Q: A tryptophan sits on a strand at this site, near a helix rich in aromatic side chains. What are the two proteins?

A: The target is the ribosomal silencing factor RsfS from an unclassified Actinomycetota bacterium, and the binder is a nanobody, numbered sequentially along its chain. All structures and binding effects here are modelled estimates, untested by experiment.

Q: Here is the target: MPDPSASEHLARDIVALAAGKKAEGIVVLSMDEAVSYTDFFVVVSGANPRQTRSIADEIQRRLRPRHRPARVEGEREGEWILIDYVDVVVHIFTTAARDFYRLETLWGDVPRVDVSAGA

And the starting nanobody: QVQLQESGGGLVQTGGSLRLSCKASGRTSRVFLVAWSRQAPGKQREFVASIILKFDYAYYSGSVKGRFTVSRDNAKETVYLQMNDLKPEDSAVYYCAAYPAYDEDDPDAEPDYWGRGTQVTVSS

This is the structural model for those sequences.
């Protein structure tokens, strides 16, 4: 098997960090786009805005040595936080907001990457 | 509580351009995200592009990336889809959808609202 791409490694690192902060509903979506720089969305949930902000802070803190986000949005309210690492975009929702939006409807049928086993 | 009207569809030759409009009315101040989708005869509806209004963040499907651009005009409460370098496979009915911001005080609110669609036909 060929090695995972750098963006896949980044996505898996984010998954591990989110899991360490007790994030739930962790899903990685493959955004395979020939002309897009974004390869993956990492989608996670926290119970409330305090937890979503804690998850976002941990991800950014642990990745800072090697990765700086191009954008961070939504941290003040905490219902939907977006962290844009260019090749990977992290979406952090409260559970209530995530259930309301139903992301599959929003972005269609994109392939999911199995991250439950790690590597 | 949000009503959407798509417009701007029509017949265009391959390589041509069209700009679609999605005009919102009603309780539009609560709209958080607008998405474009399309459906060709005999096919399932597919995602085209979206914009998270609060973040001014746009995302595109791979099939349209680099050719289509989403933009907004808050004063007119309108979102646009600029479609360039059109191909016959882009022929479809195009729909816009609006997603209001989550409000814990209104848990029974509809999660999304859809327009009636506008036809785009790209000839060879």
């Amino acid at each position: 098997m060929p090695d995972p791409s750098a963006s896949e490694h980044l996505a898996r690192d984010i998954v591990a960090l989110a899991a360490g902060k007790k994030a739930e509903g962790i899903v990685v979506l493959s955004m395979d786009e020939a002309v897009s720089y974004t390869d993956f969305f990492v989608v996670v949930s926290g119970a409330n805005p305090r937890q979503t902000r804690s998850i976002a802070d941990e991800i950014q803190r642990r990745l800072r040595p090697r990765h700086r986000p191009a954008r961070v949005e939504g941290e003040r309210e905490g219902e939907w936080i977006l962290i844009d690492y260019v090749d990977v975009v992290v979406h952090i929702f409260t559970t209530a907001a995530r259930d309301f939006y139903r992301l599959e409807t929003l972005w269609g049928d994109v392939p999911r990457v199995d991250v439950s086993a790690g590597a | 509580q949000v009503q959407l009207q798509e417009s701007g569809g029509g017949l265009v030759q391959t390589g041509g351009s069209l700009r679609l409009s999605c005009k919102a009315s009603g309780r539009t101040s609560r709209v958080f995200l607008v998405a474009w989708s399309r459906q060709a005869p005999g096919k399932q509806r597919e995602f085209v592009a979206s914009i998270i209004l609060k973040f001014d963040y746009a995302y595109y499907s791979g099939s349209v990336k680099g050719r289509f651009t989403v933009s907004r005009d808050n004063a007119k409460e309108t979102v646009y889809l600029q479609m360039n370098d059109l191909k016959p496979e882009d022929s479809a009915v195009y729909y816009c959808a609006a997603y209001p911001a989550y409000d814990e005080d209104d848990p029974d609110a509809e999660p999304d609202y859809w327009g009636r669609g506008t036809q785009v036909t790209v000839s060879s």

Each round mutates the parent sequence, the best binder so far. Would Phe55 to His, in CDR2, likely compromise its hold?

A: Yes, severely, by prediction. Phe55 lies against target Glu73, Gly74 and Leu82, with a backbone hydrogen bond to Arg71. His55 yields no reliable complex, perhaps because its smaller, polar ring covers that patch poorly.

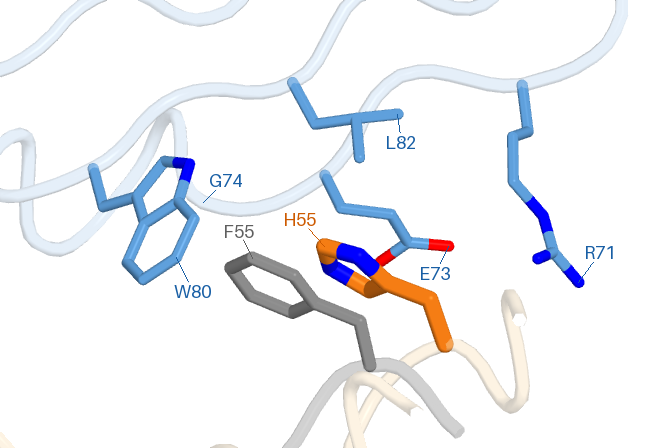
Phe55 to His near target Glu73, Gly74 and Leu82, with the old side chain gray, the new orange and target residues blue. Dashes in these pictures mark polar contacts in a single prediction; the text follows the consensus of the predictions, so the two can differ.

Q: Does Phe55 to Asp improve binding?

A: No, predicted binding is far worse, with no dependable pose. Aspartate removes the ring and probably brings a negative charge near target Glu73.

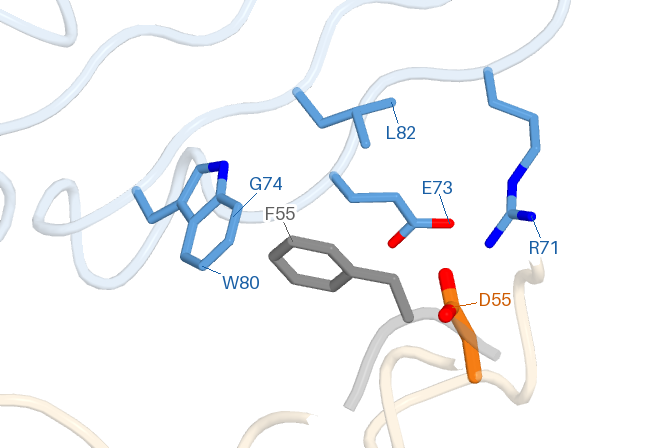
Phe55 to Asp near target Arg71, Glu73 and Leu82.

Q: Should Ile52 to Tyr, also in CDR2, be considered a gain-of-binding variant?

A: No, it is predicted to lose heavily. Ile52 rests on target Trp80, and the mutant finds no convincing placement. Tyrosine may be too bulky there.

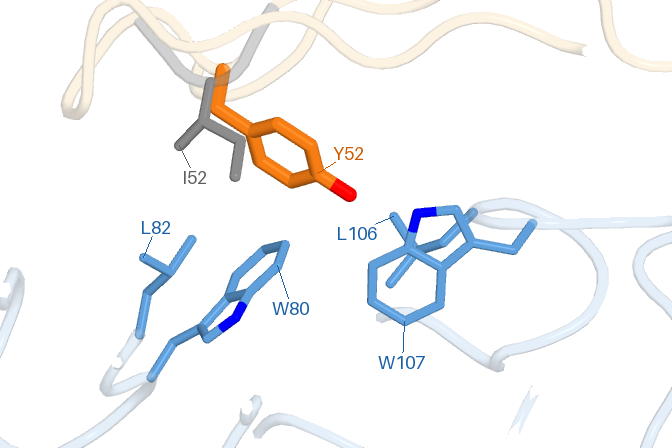
Ile52 to Tyr near target Trp80 and Leu82.

Q: Is complex formation favoured or disfavoured by Lys54 to Pro in CDR2, with Glu110 to Asp and Pro111 to Arg in CDR3?

A: Neither, in the model. Lys54's salt bridge to target Glu77 disappears, while position 110 still only grazes target Phe100. Arg111 hydrogen-bonds to that residue's backbone but approaches the like charge of target Arg102. Gains and losses may cancel.

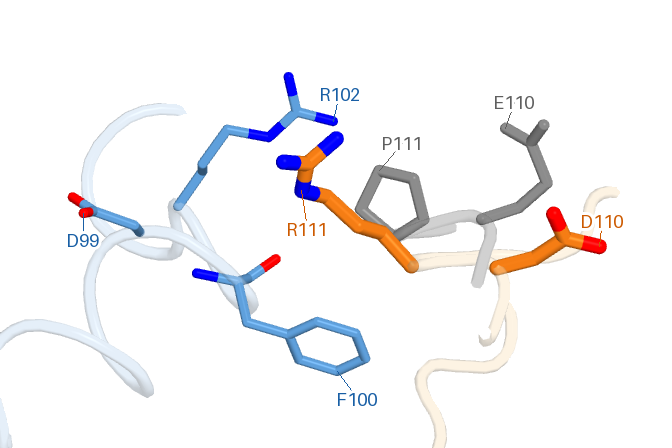
Pro111 to Arg and Glu110 to Asp near target Phe100 and Arg102.

Q: How would Phe32 to Leu, in CDR1, with Phe55 to Tyr change the interaction?

A: They would weaken it, the model suggests. Phe32 contacts target Trp80 and Tyr101, and the double mutant has no trustworthy pose. Either the lost ring at 32 or the added hydroxyl at 55 could be responsible.

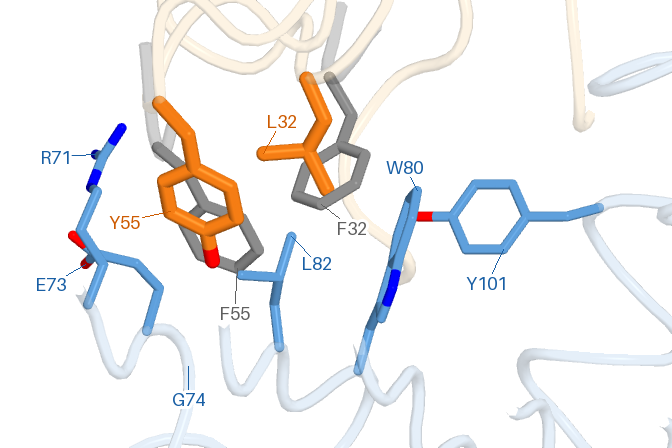
Phe32 to Leu and Phe55 to Tyr near target Glu73, Trp80 and Tyr101.

Q: Would Phe55 to Gly with Tyr57 to Met compromise the hold?

A: Yes, the predicted loss is large, and no credible complex emerges. Tyr57 normally lies across target Arg71, Leu82 and Asp84, so together the mutations strip two CDR2 rings from the target's strands.

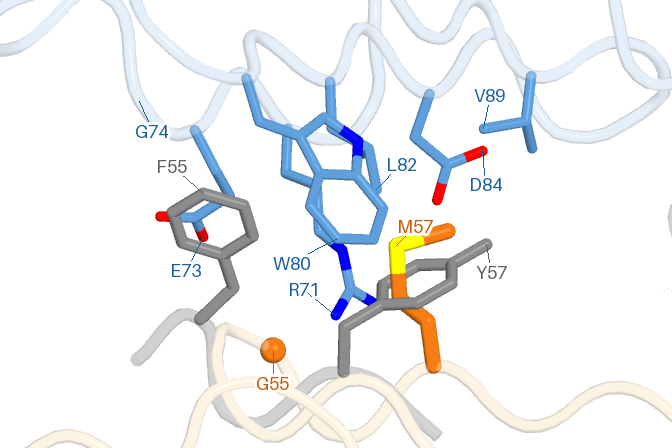
Phe55 to Gly and Tyr57 to Met near target Arg71, Leu82 and Asp84.

Q: Does Tyr99 to Phe with Glu110 to Asp, both in CDR3, improve binding?

A: No, the prediction is roughly neutral. The ring at 99 trades target Leu106 for Thr105, and position 110 stays peripheral. The hydroxyl seems dispensable here.

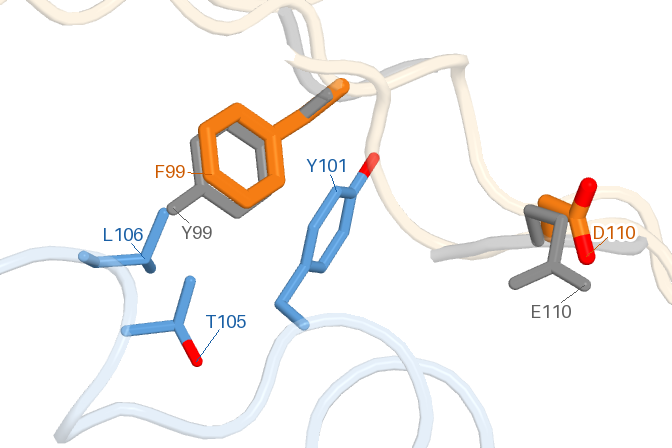
Tyr99 to Phe and Glu110 to Asp, shown with target Thr105 and Leu106.

Q: Is Tyr99 to Arg a gain-of-binding variant?

A: Yes, a large predicted gain, making it the parent sequence. Arg99 keeps the contact with target Leu106 and adds hydrogen bonds to Thr105 and the Arg102 backbone, probably helped by its reach. The binder also shifts: its Phe55 meets target Trp80 and its Tyr59 bonds to target Asp39, although its Tyr102 gives up some contacts.

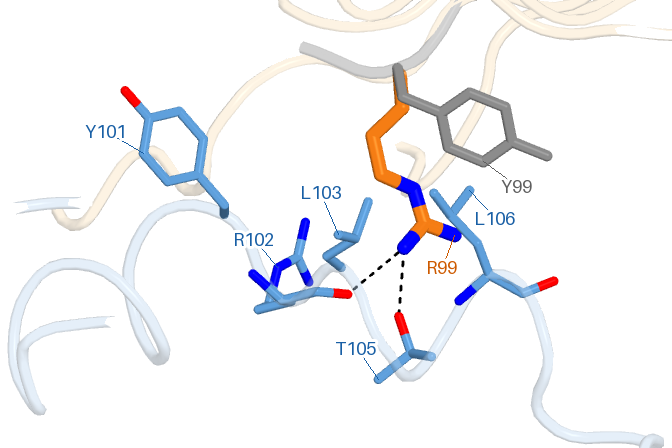
Tyr99 to Arg near target Arg102, Thr105 and Leu106.

Q: Is complex formation favoured by Arg99 to Tyr with Tyr102 to Pro?

A: It is strongly disfavoured in the model. Tyr99 touches target Thr105 and Leu106 but lacks arginine's hydrogen bonds. Proline, which has no amide hydrogen, loses Tyr102's backbone bond to target Phe100. The pose moves too, and neither mutation can be blamed alone.

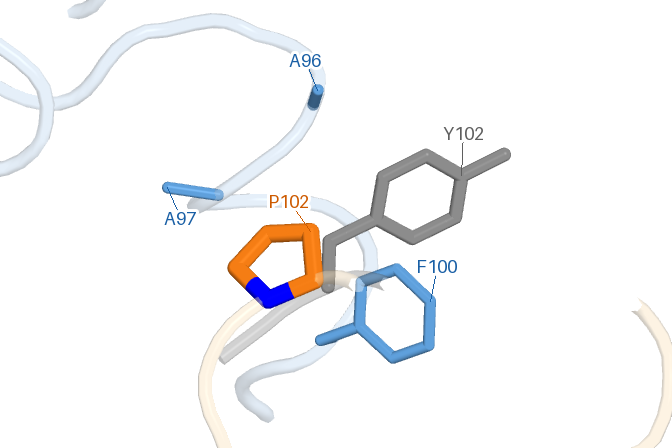
Tyr102 to Pro near target Ala96, Ala97 and Phe100.

Q: How would Arg99 to Met, Ala101 to Met and Tyr102 to Glu change the interaction?

A: They are expected to weaken it. Met99 retains only target Leu106, and Met101 touches the same target rings as alanine, Phe100 and Tyr101. Glu102 keeps its backbone bond and adds a salt bridge to target Arg102, apparently too little compensation.

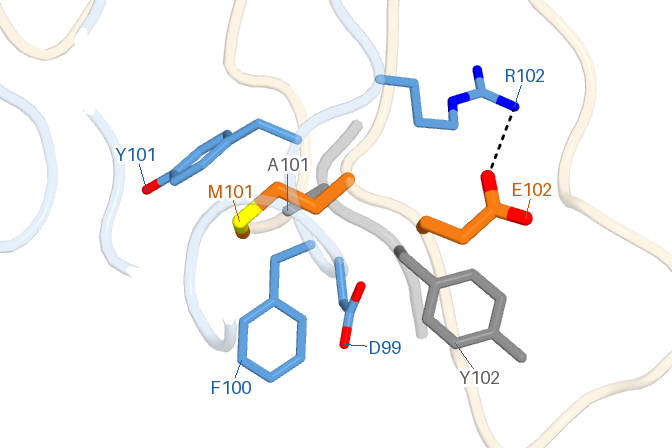
Ala101 to Met and Tyr102 to Glu near target Phe100, Tyr101 and Arg102.

Q: Would Phe32 to Ile compromise the hold?

A: Yes, by prediction. Ile32 still touches target Tyr101 but no longer Trp80, suggesting that spanning both takes an aromatic ring.

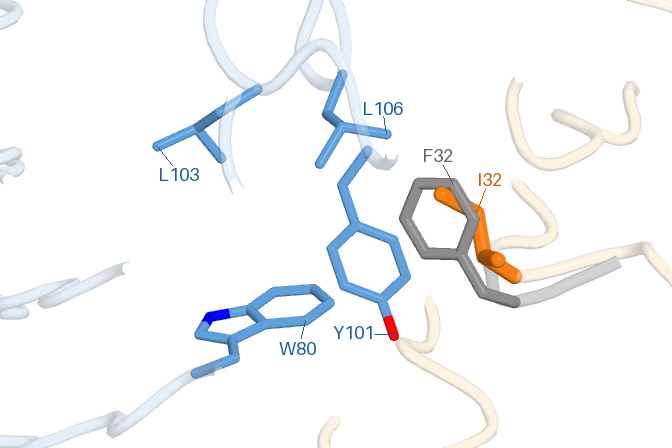
Phe32 to Ile near target Trp80 and Tyr101.

Q: Does Tyr59 to His, in CDR2, with Arg99 to Thr improve binding?

A: No, computed binding is far worse. His59 stays on target Phe41 but loses the bond to Asp39. Thr99 exchanges arginine's contacts for target Tyr101, and the binder shifts. Both replacements may be too short.

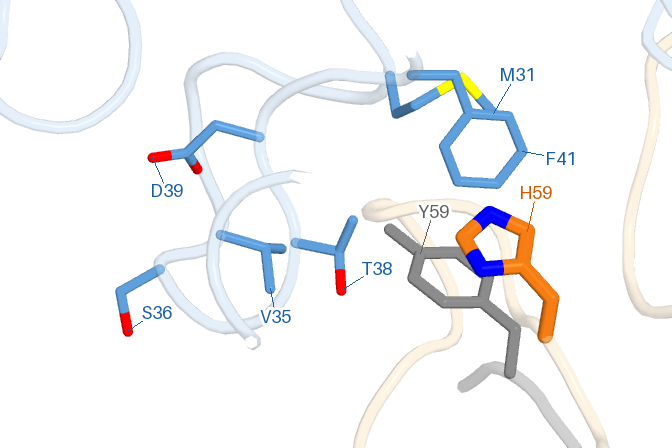
Tyr59 to His near target Asp39 and Phe41.

Q: Should Phe32 to Tyr with Pro100 to Ala, in CDR3, count as a gain-of-binding variant?

A: Yes, it gains predicted binding and becomes the parent sequence. Tyr32 keeps target Trp80 and Tyr101, reaches Leu103 and hydrogen-bonds to the Tyr101 backbone. Binder position 100 only brushes target Arg102 either way. The contacts point to tyrosine, though alanine could help by loosening the loop.

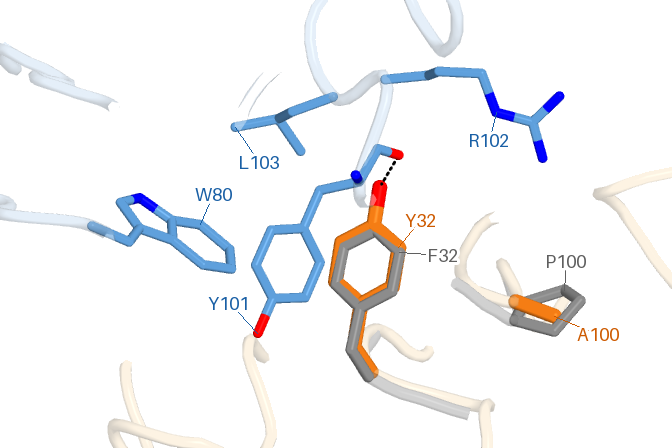
Phe32 to Tyr and Pro100 to Ala near target Trp80, Tyr101 and Arg102.

Q: Is complex formation favoured or disfavoured by Lys54 to Pro, Arg99 to Tyr and Asp112 to Glu?

A: Favoured, by prediction, so this becomes the parent sequence. Tyr99 gives up arginine's hydrogen bonds but lies on target Thr105 and Leu106. The longer Glu112 in CDR3 reaches target Thr105, while Pro54 makes no lasting contact. Binder Tyr59 gains a hydrogen bond to target Trp107, and framework Lys65 a salt bridge to target Asp39. No mutation earns sole credit, but the best residue at 99 seems to depend on its surroundings.

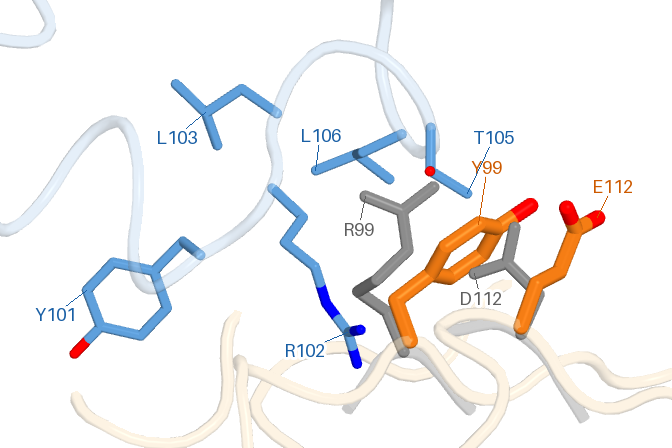
Arg99 to Tyr and Asp112 to Glu near target Arg102, Thr105 and Leu106.

Q: How would Phe55 to Ser, Asp56 to Gly and Tyr99 to Arg change the interaction?

A: They would greatly weaken it in the model, leaving no reliable pose. Binder residues 55 and 56 both bond through their backbones to target Arg71. Losing the ring and making that loop floppier plausibly outweighs anything arginine offers.

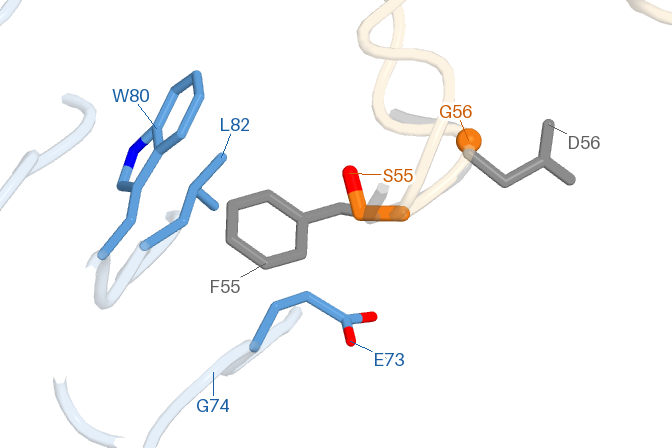
Phe55 to Ser and Asp56 to Gly near target Glu73, Trp80 and Leu82.

Q: Would Tyr57 to Arg with Pro111 to Asp compromise the hold?

A: Yes, the expected loss is severe, with no convincing complex. Tyr57 now hydrogen-bonds to target Asp84 besides covering Arg71 and Leu82, and Pro111 rests on target Arg102 and Thr105. Arg57 might be repelled by target Arg71, but either mutation could be at fault.

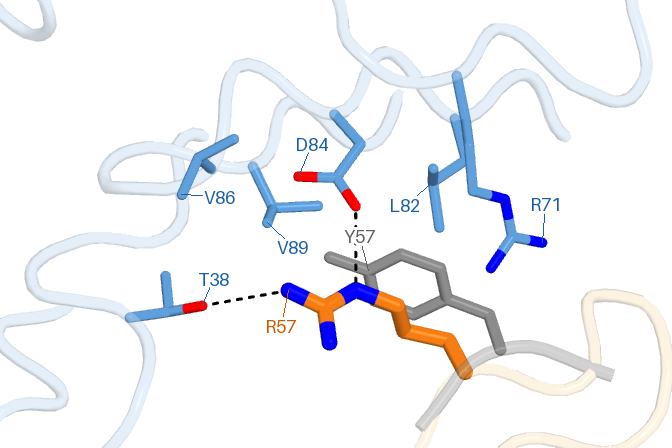
Tyr57 to Arg near target Arg71, Leu82 and Asp84.

Q: Which design is best overall?

A: The last parent sequence, predicted to bind far better than the start: QVQLQESGGGLVQTGGSLRLSCKASGRTSRVYLVAWSRQAPGKQREFVASIILPFDYAYYSGSVKGRFTVSRDNAKETVYLQMNDLKPEDSAVYYCAAYAAYDEDDPDAEPEYWGRGTQVTVSS

It carries Phe32 to Tyr, Lys54 to Pro, Pro100 to Ala and Asp112 to Glu, with position 99 back at tyrosine.

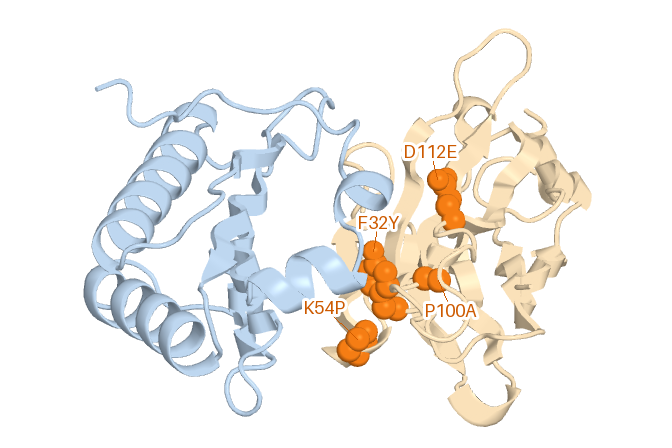
The final complex, with the target pale blue, the binder pale orange and side chains that differ from the start as orange spheres.

Q: What does this target want from a binder?

A: The predictions favour CDR2 rings on its strands: Phe55 over target Gly74, Trp80 and Leu82, Tyr57 by target Arg71 and Asp84, and Tyr59 on target Phe41. They also favour a compact hydrophobic residue at binder position 52, and tyrosine at 32 to bridge target Trp80 and Tyr101.

In CDR3, they favour arginine or tyrosine at 99, depending on context, against target Thr105 and Leu106, and a residue at 102 whose backbone can bond to target Phe100. They argue against replacing Phe55, enlarging Ile52, putting an aliphatic side chain at 32, or counting on a new salt bridge to make up for lost contacts.